Substitutions in a minibinder against a cyclic nucleotide-binding domain

This site asks a binder to cover a broad spread of aliphatic and aromatic side chains while accommodating the charged and polar groups among them. The target is a cyclic nucleotide-binding domain-containing protein from Candidatus Desantisbacteria, and the binder has 65 residues in three helices. All structures and binding outcomes here are computational predictions, with no experimental measurement behind them.

Target sequence: MAKKKSFTDISSVELHNLDAVLRGINFLAQFNLGELEKLIFRLKKISFKKGKTVVKEGEPGDSFYFISKGKVGVWIKKGLSKSLIRHLGPGEYFGEMALLTGSHRTATIIVEEDAEFFVLSKDNFREILLGNPFLMDMIMQTSEKRKTELIMEKGK

Starting binder: MKIDINNPIDVASFGMTILFALFSGNEKIKRRSADFIRETLESLSEEDAKELLRKAIRALIEMFS

Each round modifies the reference, the best design so far, which changes only where stated. Substitutions are always in the binder.

Round 1. The substitution p.Phe64Tyr adds a hydroxyl to a loop ring lying against target Phe118, Val119 and Leu120. Predicted binding is weaker. The variant has no reliable pose, but burying a polar group in this nonpolar patch is probably costly.

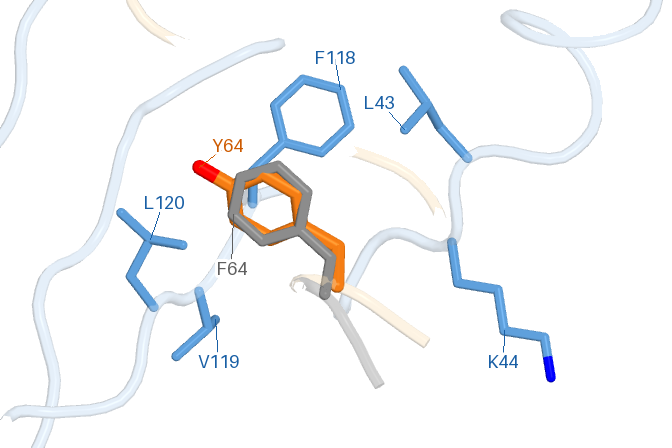
Close-up of p.Phe64Tyr, with the old side chain gray, the new one orange, and target residues, including Phe118, Val119 and Leu120, blue. In every panel, a dashed line is a polar contact in that particular model; the text goes by what most predictions agree on, which may be fewer bonds.

Round 2. In helix 3, p.Leu60Val shortens a residue that grazes target Leu43. The variant is a poorer predicted binder. Its contacts are uncertain, though valine's lower helix propensity may contribute.

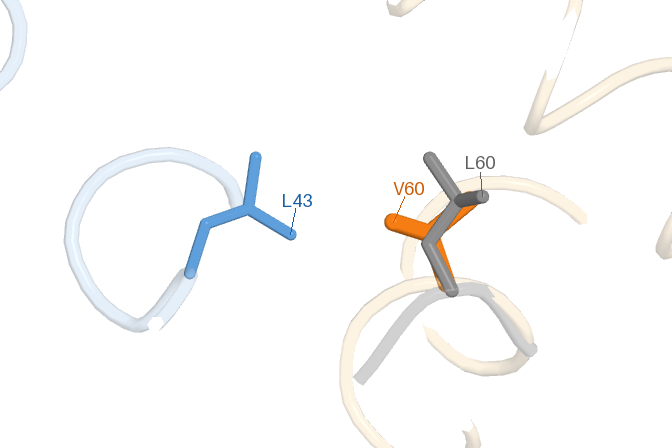
p.Leu60Val beside target Leu43.

Round 3. Here p.Leu19Glu replaces a helix 1 contact with target Phe66 and Phe118, and p.Lys50Leu a helix 3 contact with target Leu28 and Phe31. Predicted binding is far weaker, and no dependable pose emerges. A carboxylate against two aromatic rings is the likelier cause, although neither substitution is tested alone.

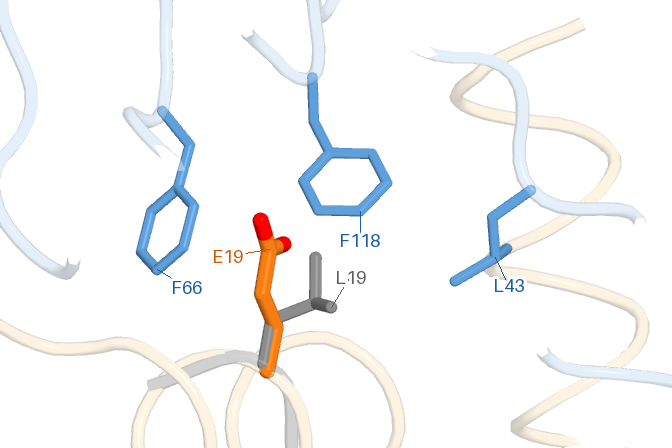
p.Leu19Glu, overlaid on the reference pose, with target Leu43, Phe66 and Phe118.

Round 4. The substitution p.Glu46Phe, at a helix 3 contact with target Phe27, accompanies p.Phe64Tyr, facing target Phe118, Val119 and Leu120. The pair is predicted to weaken binding. Placement is uncertain, and the added phenylalanine evidently fails to offset the tyrosine.

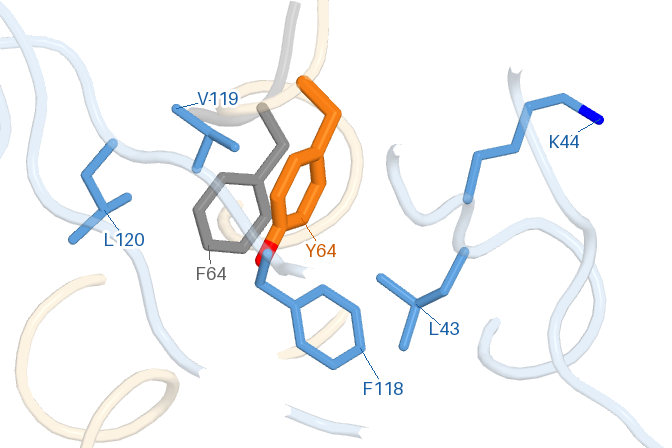
p.Phe64Tyr near target Phe118, Val119 and Leu120.

Round 5. In helix 1, p.Phe20Ala removes a ring seated among target Phe66, Tyr93, Leu135 and Met138, while p.Leu44Met alters a loop residue skimming target Phe27. The result is a much poorer predicted binder, without a trustworthy pose. Emptying the hydrophobic pocket plausibly matters more than the conservative loop change.

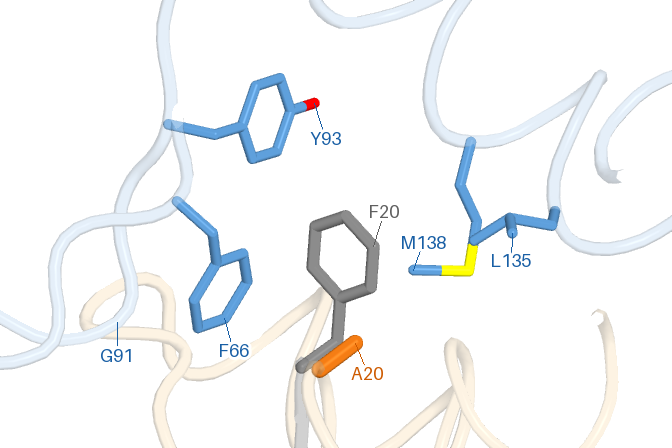
p.Phe20Ala among target Phe66, Tyr93, Leu135 and Met138.

Round 6. The same pocket substitution, p.Phe20Ala, joins p.Leu22Met, p.Lys50Ile and p.Ile57Phe. On the target, the leucine touches Asn17 and Leu18, the lysine Leu28 and Phe31, and the isoleucine Leu39 and Ile40. Predicted binding is far weaker. New contacts cannot be assigned; the missing ring could suffice as an explanation, but the other changes may contribute.

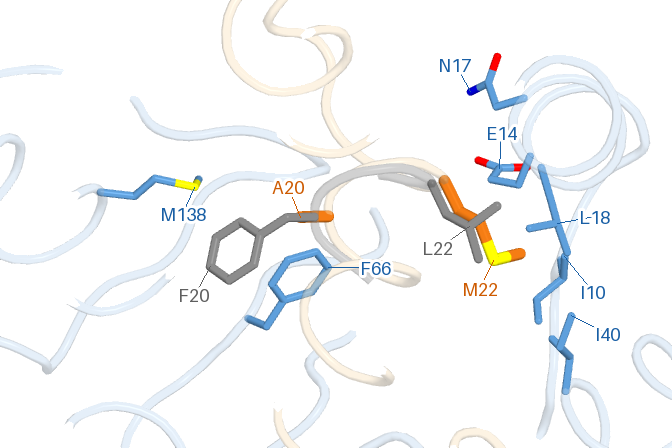
p.Leu22Met and p.Phe20Ala with target Asn17, Leu18, Phe66 and Met138.

Round 7. With p.Phe20Tyr the ring in that pocket gains a hydroxyl, and p.Ile37Val trims a helix 2 contact with target Val21. Together they are predicted to weaken binding. The pose is unresolved, so poor accommodation of the hydroxyl and lost helix 2 packing both remain possible.

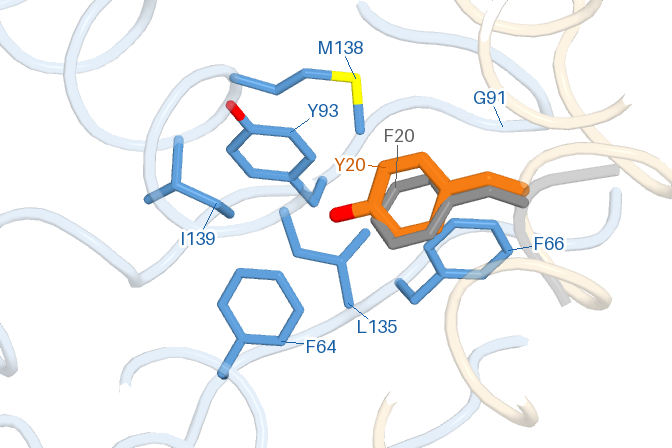
p.Phe20Tyr among target Phe66, Tyr93, Leu135 and Met138.

Round 8. In helix 3, p.Ile61Glu puts an acid where isoleucine meets target Leu39, Arg42 and Leu43. Predicted binding is far stronger, and this variant becomes the reference. Glu61 keeps only target Leu43. Binder Leu22 gains target Ile40 and binder Leu53 gains target Leu28 and Phe31, while losses include the salt bridge from binder Arg54 to target Glu35. Glutamate may suit the positive charge of target Arg42, but no salt bridge between them appears, and the contacts do not readily explain so large a gain.

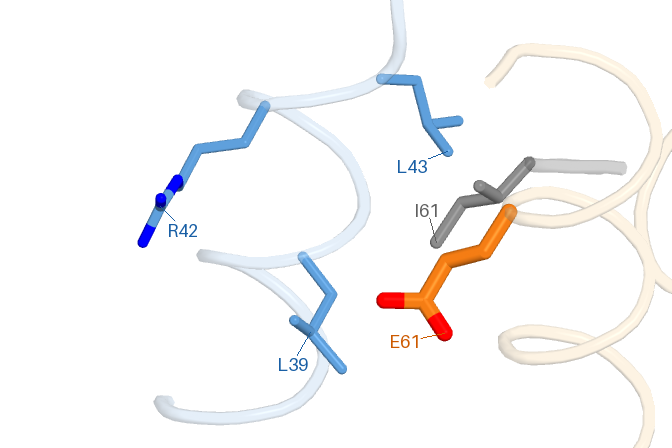
p.Ile61Glu beside target Leu39, Arg42 and Leu43.

Round 9. Two leucines shrink: p.Leu22Val in helix 1, against target Asn17, Leu18 and Ile40, and p.Leu41Val in helix 2, against target Leu22 and Ile25. Predicted binding is essentially unchanged. Val22 retains target Leu18 and makes a backbone hydrogen bond to target Asn17, while Val41 meets target Ile25 and Phe27. Gains and losses may cancel.

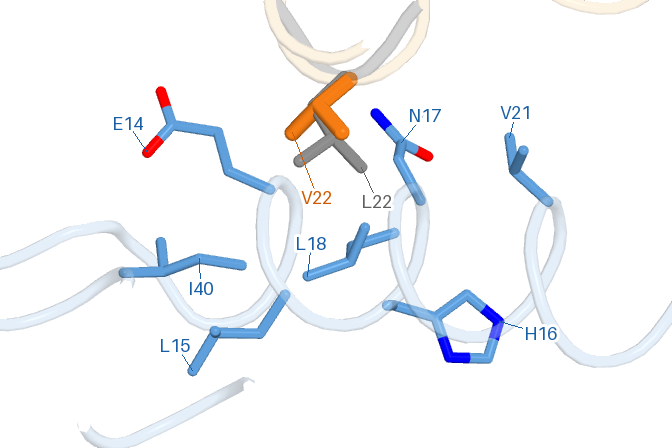
p.Leu22Val near target Asn17, Leu18 and Ile40.

Round 10. The substitution p.Thr17Val alters a helix 1 contact with target Phe134, and p.Lys28Glu reverses a helix 2 charge that has no lasting target partner. This better predicted binder becomes the reference. Val17 touches target Leu135 as well as Phe134, whereas Glu28 stays unengaged. Exchanging a hydroxyl for a methyl probably suits these nonpolar neighbours, although a longer-range charge effect cannot be excluded.

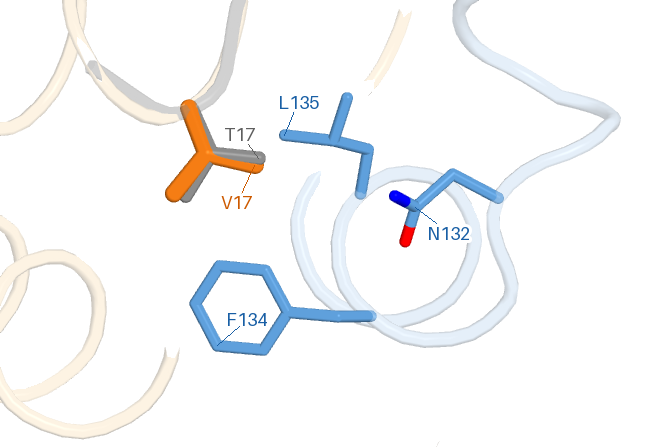
p.Thr17Val with target Asn132, Phe134 and Leu135.

Round 11. Helix 1 receives p.Ile9Arg, beside target Glu127, and p.Ser13Arg, where serine touches target Ile128 and hydrogen-bonds to target Asn132. Predicted binding is much weaker. Arg9 still meets target Glu127, without a salt bridge, and Arg13 trades the serine's hydrogen bond for bonds to the backbone of target Glu127 and Ile128. Confining two bulky cations a turn apart may cost more than these bonds return.

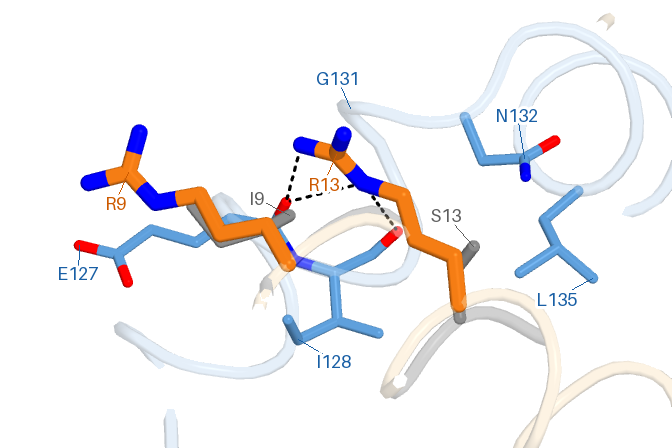
p.Ser13Arg and p.Ile9Arg with target Glu127, Ile128 and Asn132.

Round 12. Here p.Leu22Val, facing target Asn17, Leu18 and Ile40, combines with p.Ser24Gly and p.Asn26Asp in the following loop and p.Ile29Thr in helix 2. The serine brushes target Pro90 and Gly91, the asparagine has no regular partner, and the isoleucine touches target Met138. The set is predicted to strengthen binding and is carried forward. Val22 loses target Ile40 but makes a backbone hydrogen bond to target Asn17, Thr29 keeps target Met138, and binder Gly25 loses its backbone bond to target Pro90. These contacts leave the gain unexplained; a more relaxed turn is one possibility.

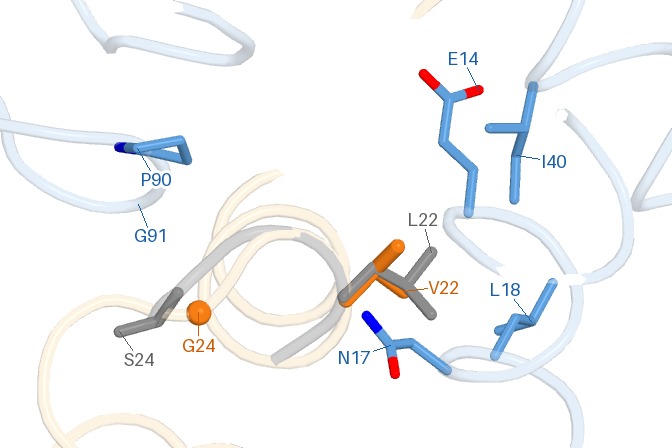
p.Leu22Val and p.Ser24Gly with target Asn17, Leu18, Pro90 and Gly91.

Round 13. The substitution p.Leu19Ile moves a side-chain branch next to target Phe66 and Phe118. Predicted binding stays about the same. Both contacts persist, suggesting that either aliphatic shape serves here.

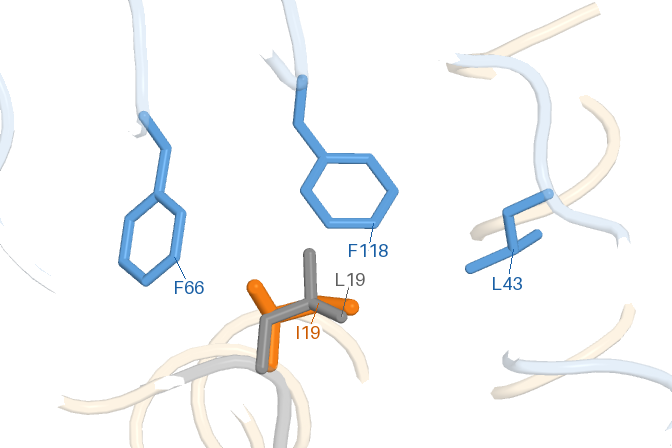
p.Leu19Ile against target Phe66 and Phe118.

Round 14. In helix 1, p.Ala12Glu and p.Ser13Asp replace small residues against target Ile128, the serine also bonding to target Asn132. They come with p.Phe23Tyr, at target Phe66, Ser68 and Phe118, and p.Leu53Gln, at target Leu22, Phe31 and Leu36. The variant is a far poorer predicted binder and cannot be placed reliably. Adding polarity at several largely hydrophobic patches is the probable cause.

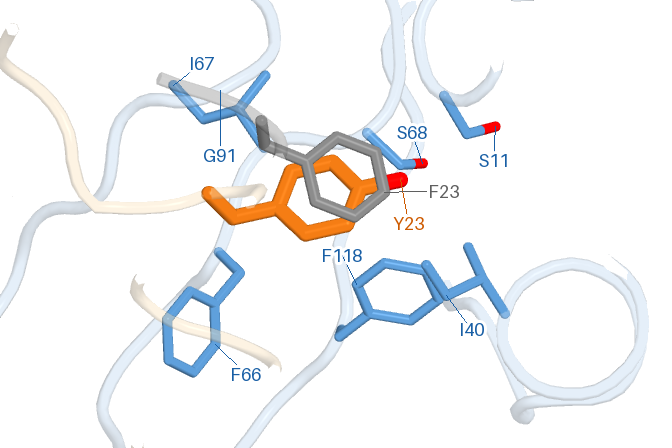
p.Phe23Tyr near target Phe66, Ser68 and Phe118.

Round 15. The substitution p.Phe20Leu replaces the ring among target Phe66, Tyr93, Leu135 and Met138, and p.Gly24Tyr enlarges a loop residue just reaching target Pro90 and Gly91. Predicted binding is far weaker. Leu20 loses target Tyr93 and Met138, while Tyr24 meets target Tyr93 and hydrogen-bonds to target Thr142. Leucine may underfill the pocket, and losing glycine may strain the turn.

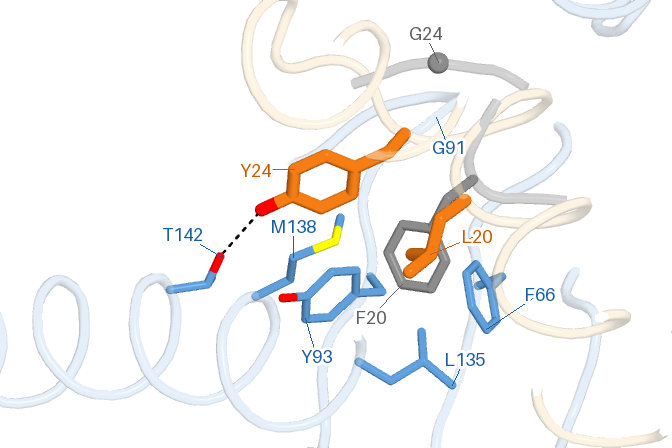
p.Phe20Leu and p.Gly24Tyr with target Phe66, Tyr93, Met138 and Thr142.

Round 16. In the same loop, p.Gly25Tyr replaces a residue in light contact with target Pro90, Gly91 and Glu92. It is predicted to weaken binding. Tyr25 does rest on target Gly91 and Glu92, so the penalty may arise from a backbone shape that prefers glycine.

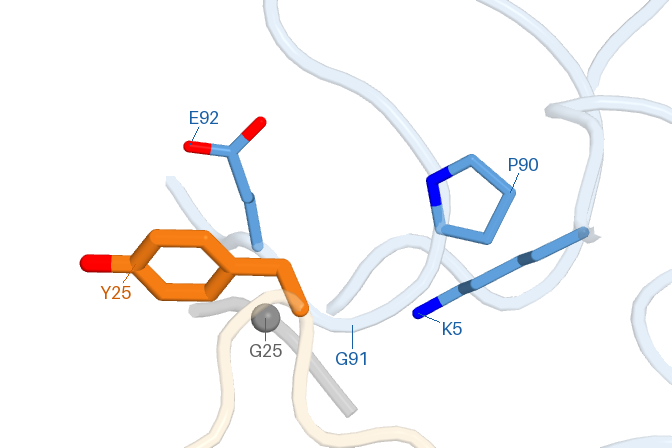
p.Gly25Tyr beside target Pro90, Gly91 and Glu92.

Round 17. In helix 3, p.Leu53Trp enlarges a side chain lodged against target Leu22, Phe31 and Leu36. Predicted binding is much weaker. Trp53 exchanges target Leu36 for Leu33, and distant binder Ser13 and Met16 lose target Ile128 and Leu129, respectively. The indole probably shifts the binder's seating.

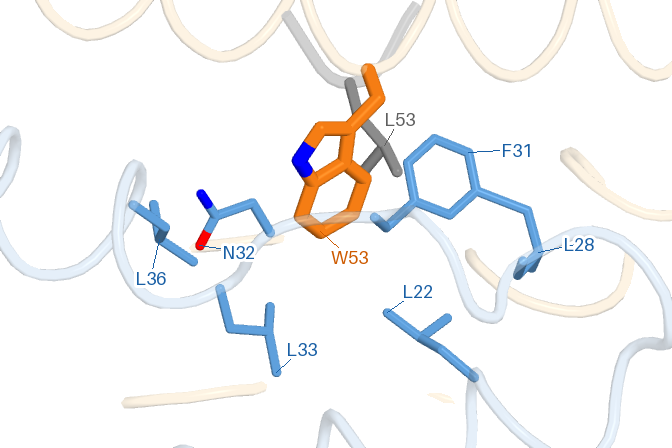
p.Leu53Trp among target Leu22, Phe31, Leu33 and Leu36.

The best design overall comes from round 12 and is a far better predicted binder than the start. It carries p.Thr17Val, p.Leu22Val, p.Ser24Gly, p.Asn26Asp, p.Lys28Glu, p.Ile29Thr and p.Ile61Glu, and its interface is modelled with confidence.

Final binder: MKIDINNPIDVASFGMVILFAVFGGDEETKRRSADFIRETLESLSEEDAKELLRKAIRALEEMFS

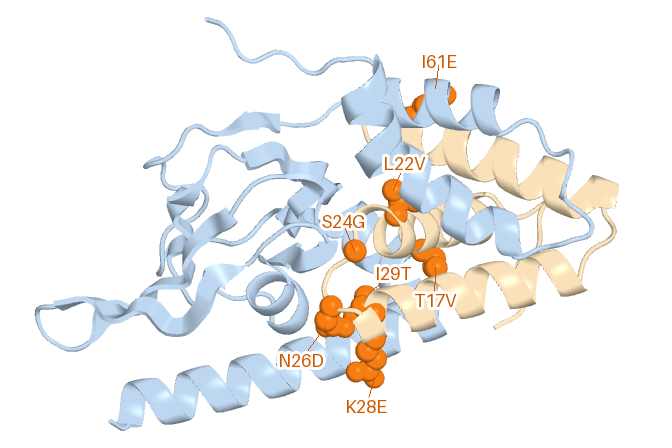
The final complex, with the target pale blue, the binder pale orange and side chains that differ from the start as orange spheres.

The predictions favor closely fitted nonpolar side chains at the main contacts. On the binder, these are phenylalanine at 20 for the pocket around target Tyr93 and Leu135, leucine or isoleucine at 19 against target Phe66 and Phe118, leucine at 53 against target Phe31, and phenylalanine at 64 against target Leu120. They also favor glutamate over isoleucine at 61, and glycine at 25. Support for Ser13, Val17, Phe23 and Gly24 in the binder comes only from combined substitutions. The predictions argue against placing charges or hydroxyls in the aromatic patches, shrinking position 20, shortening Leu60 to valine, and adding bulk at 53 or in the turn after helix 1.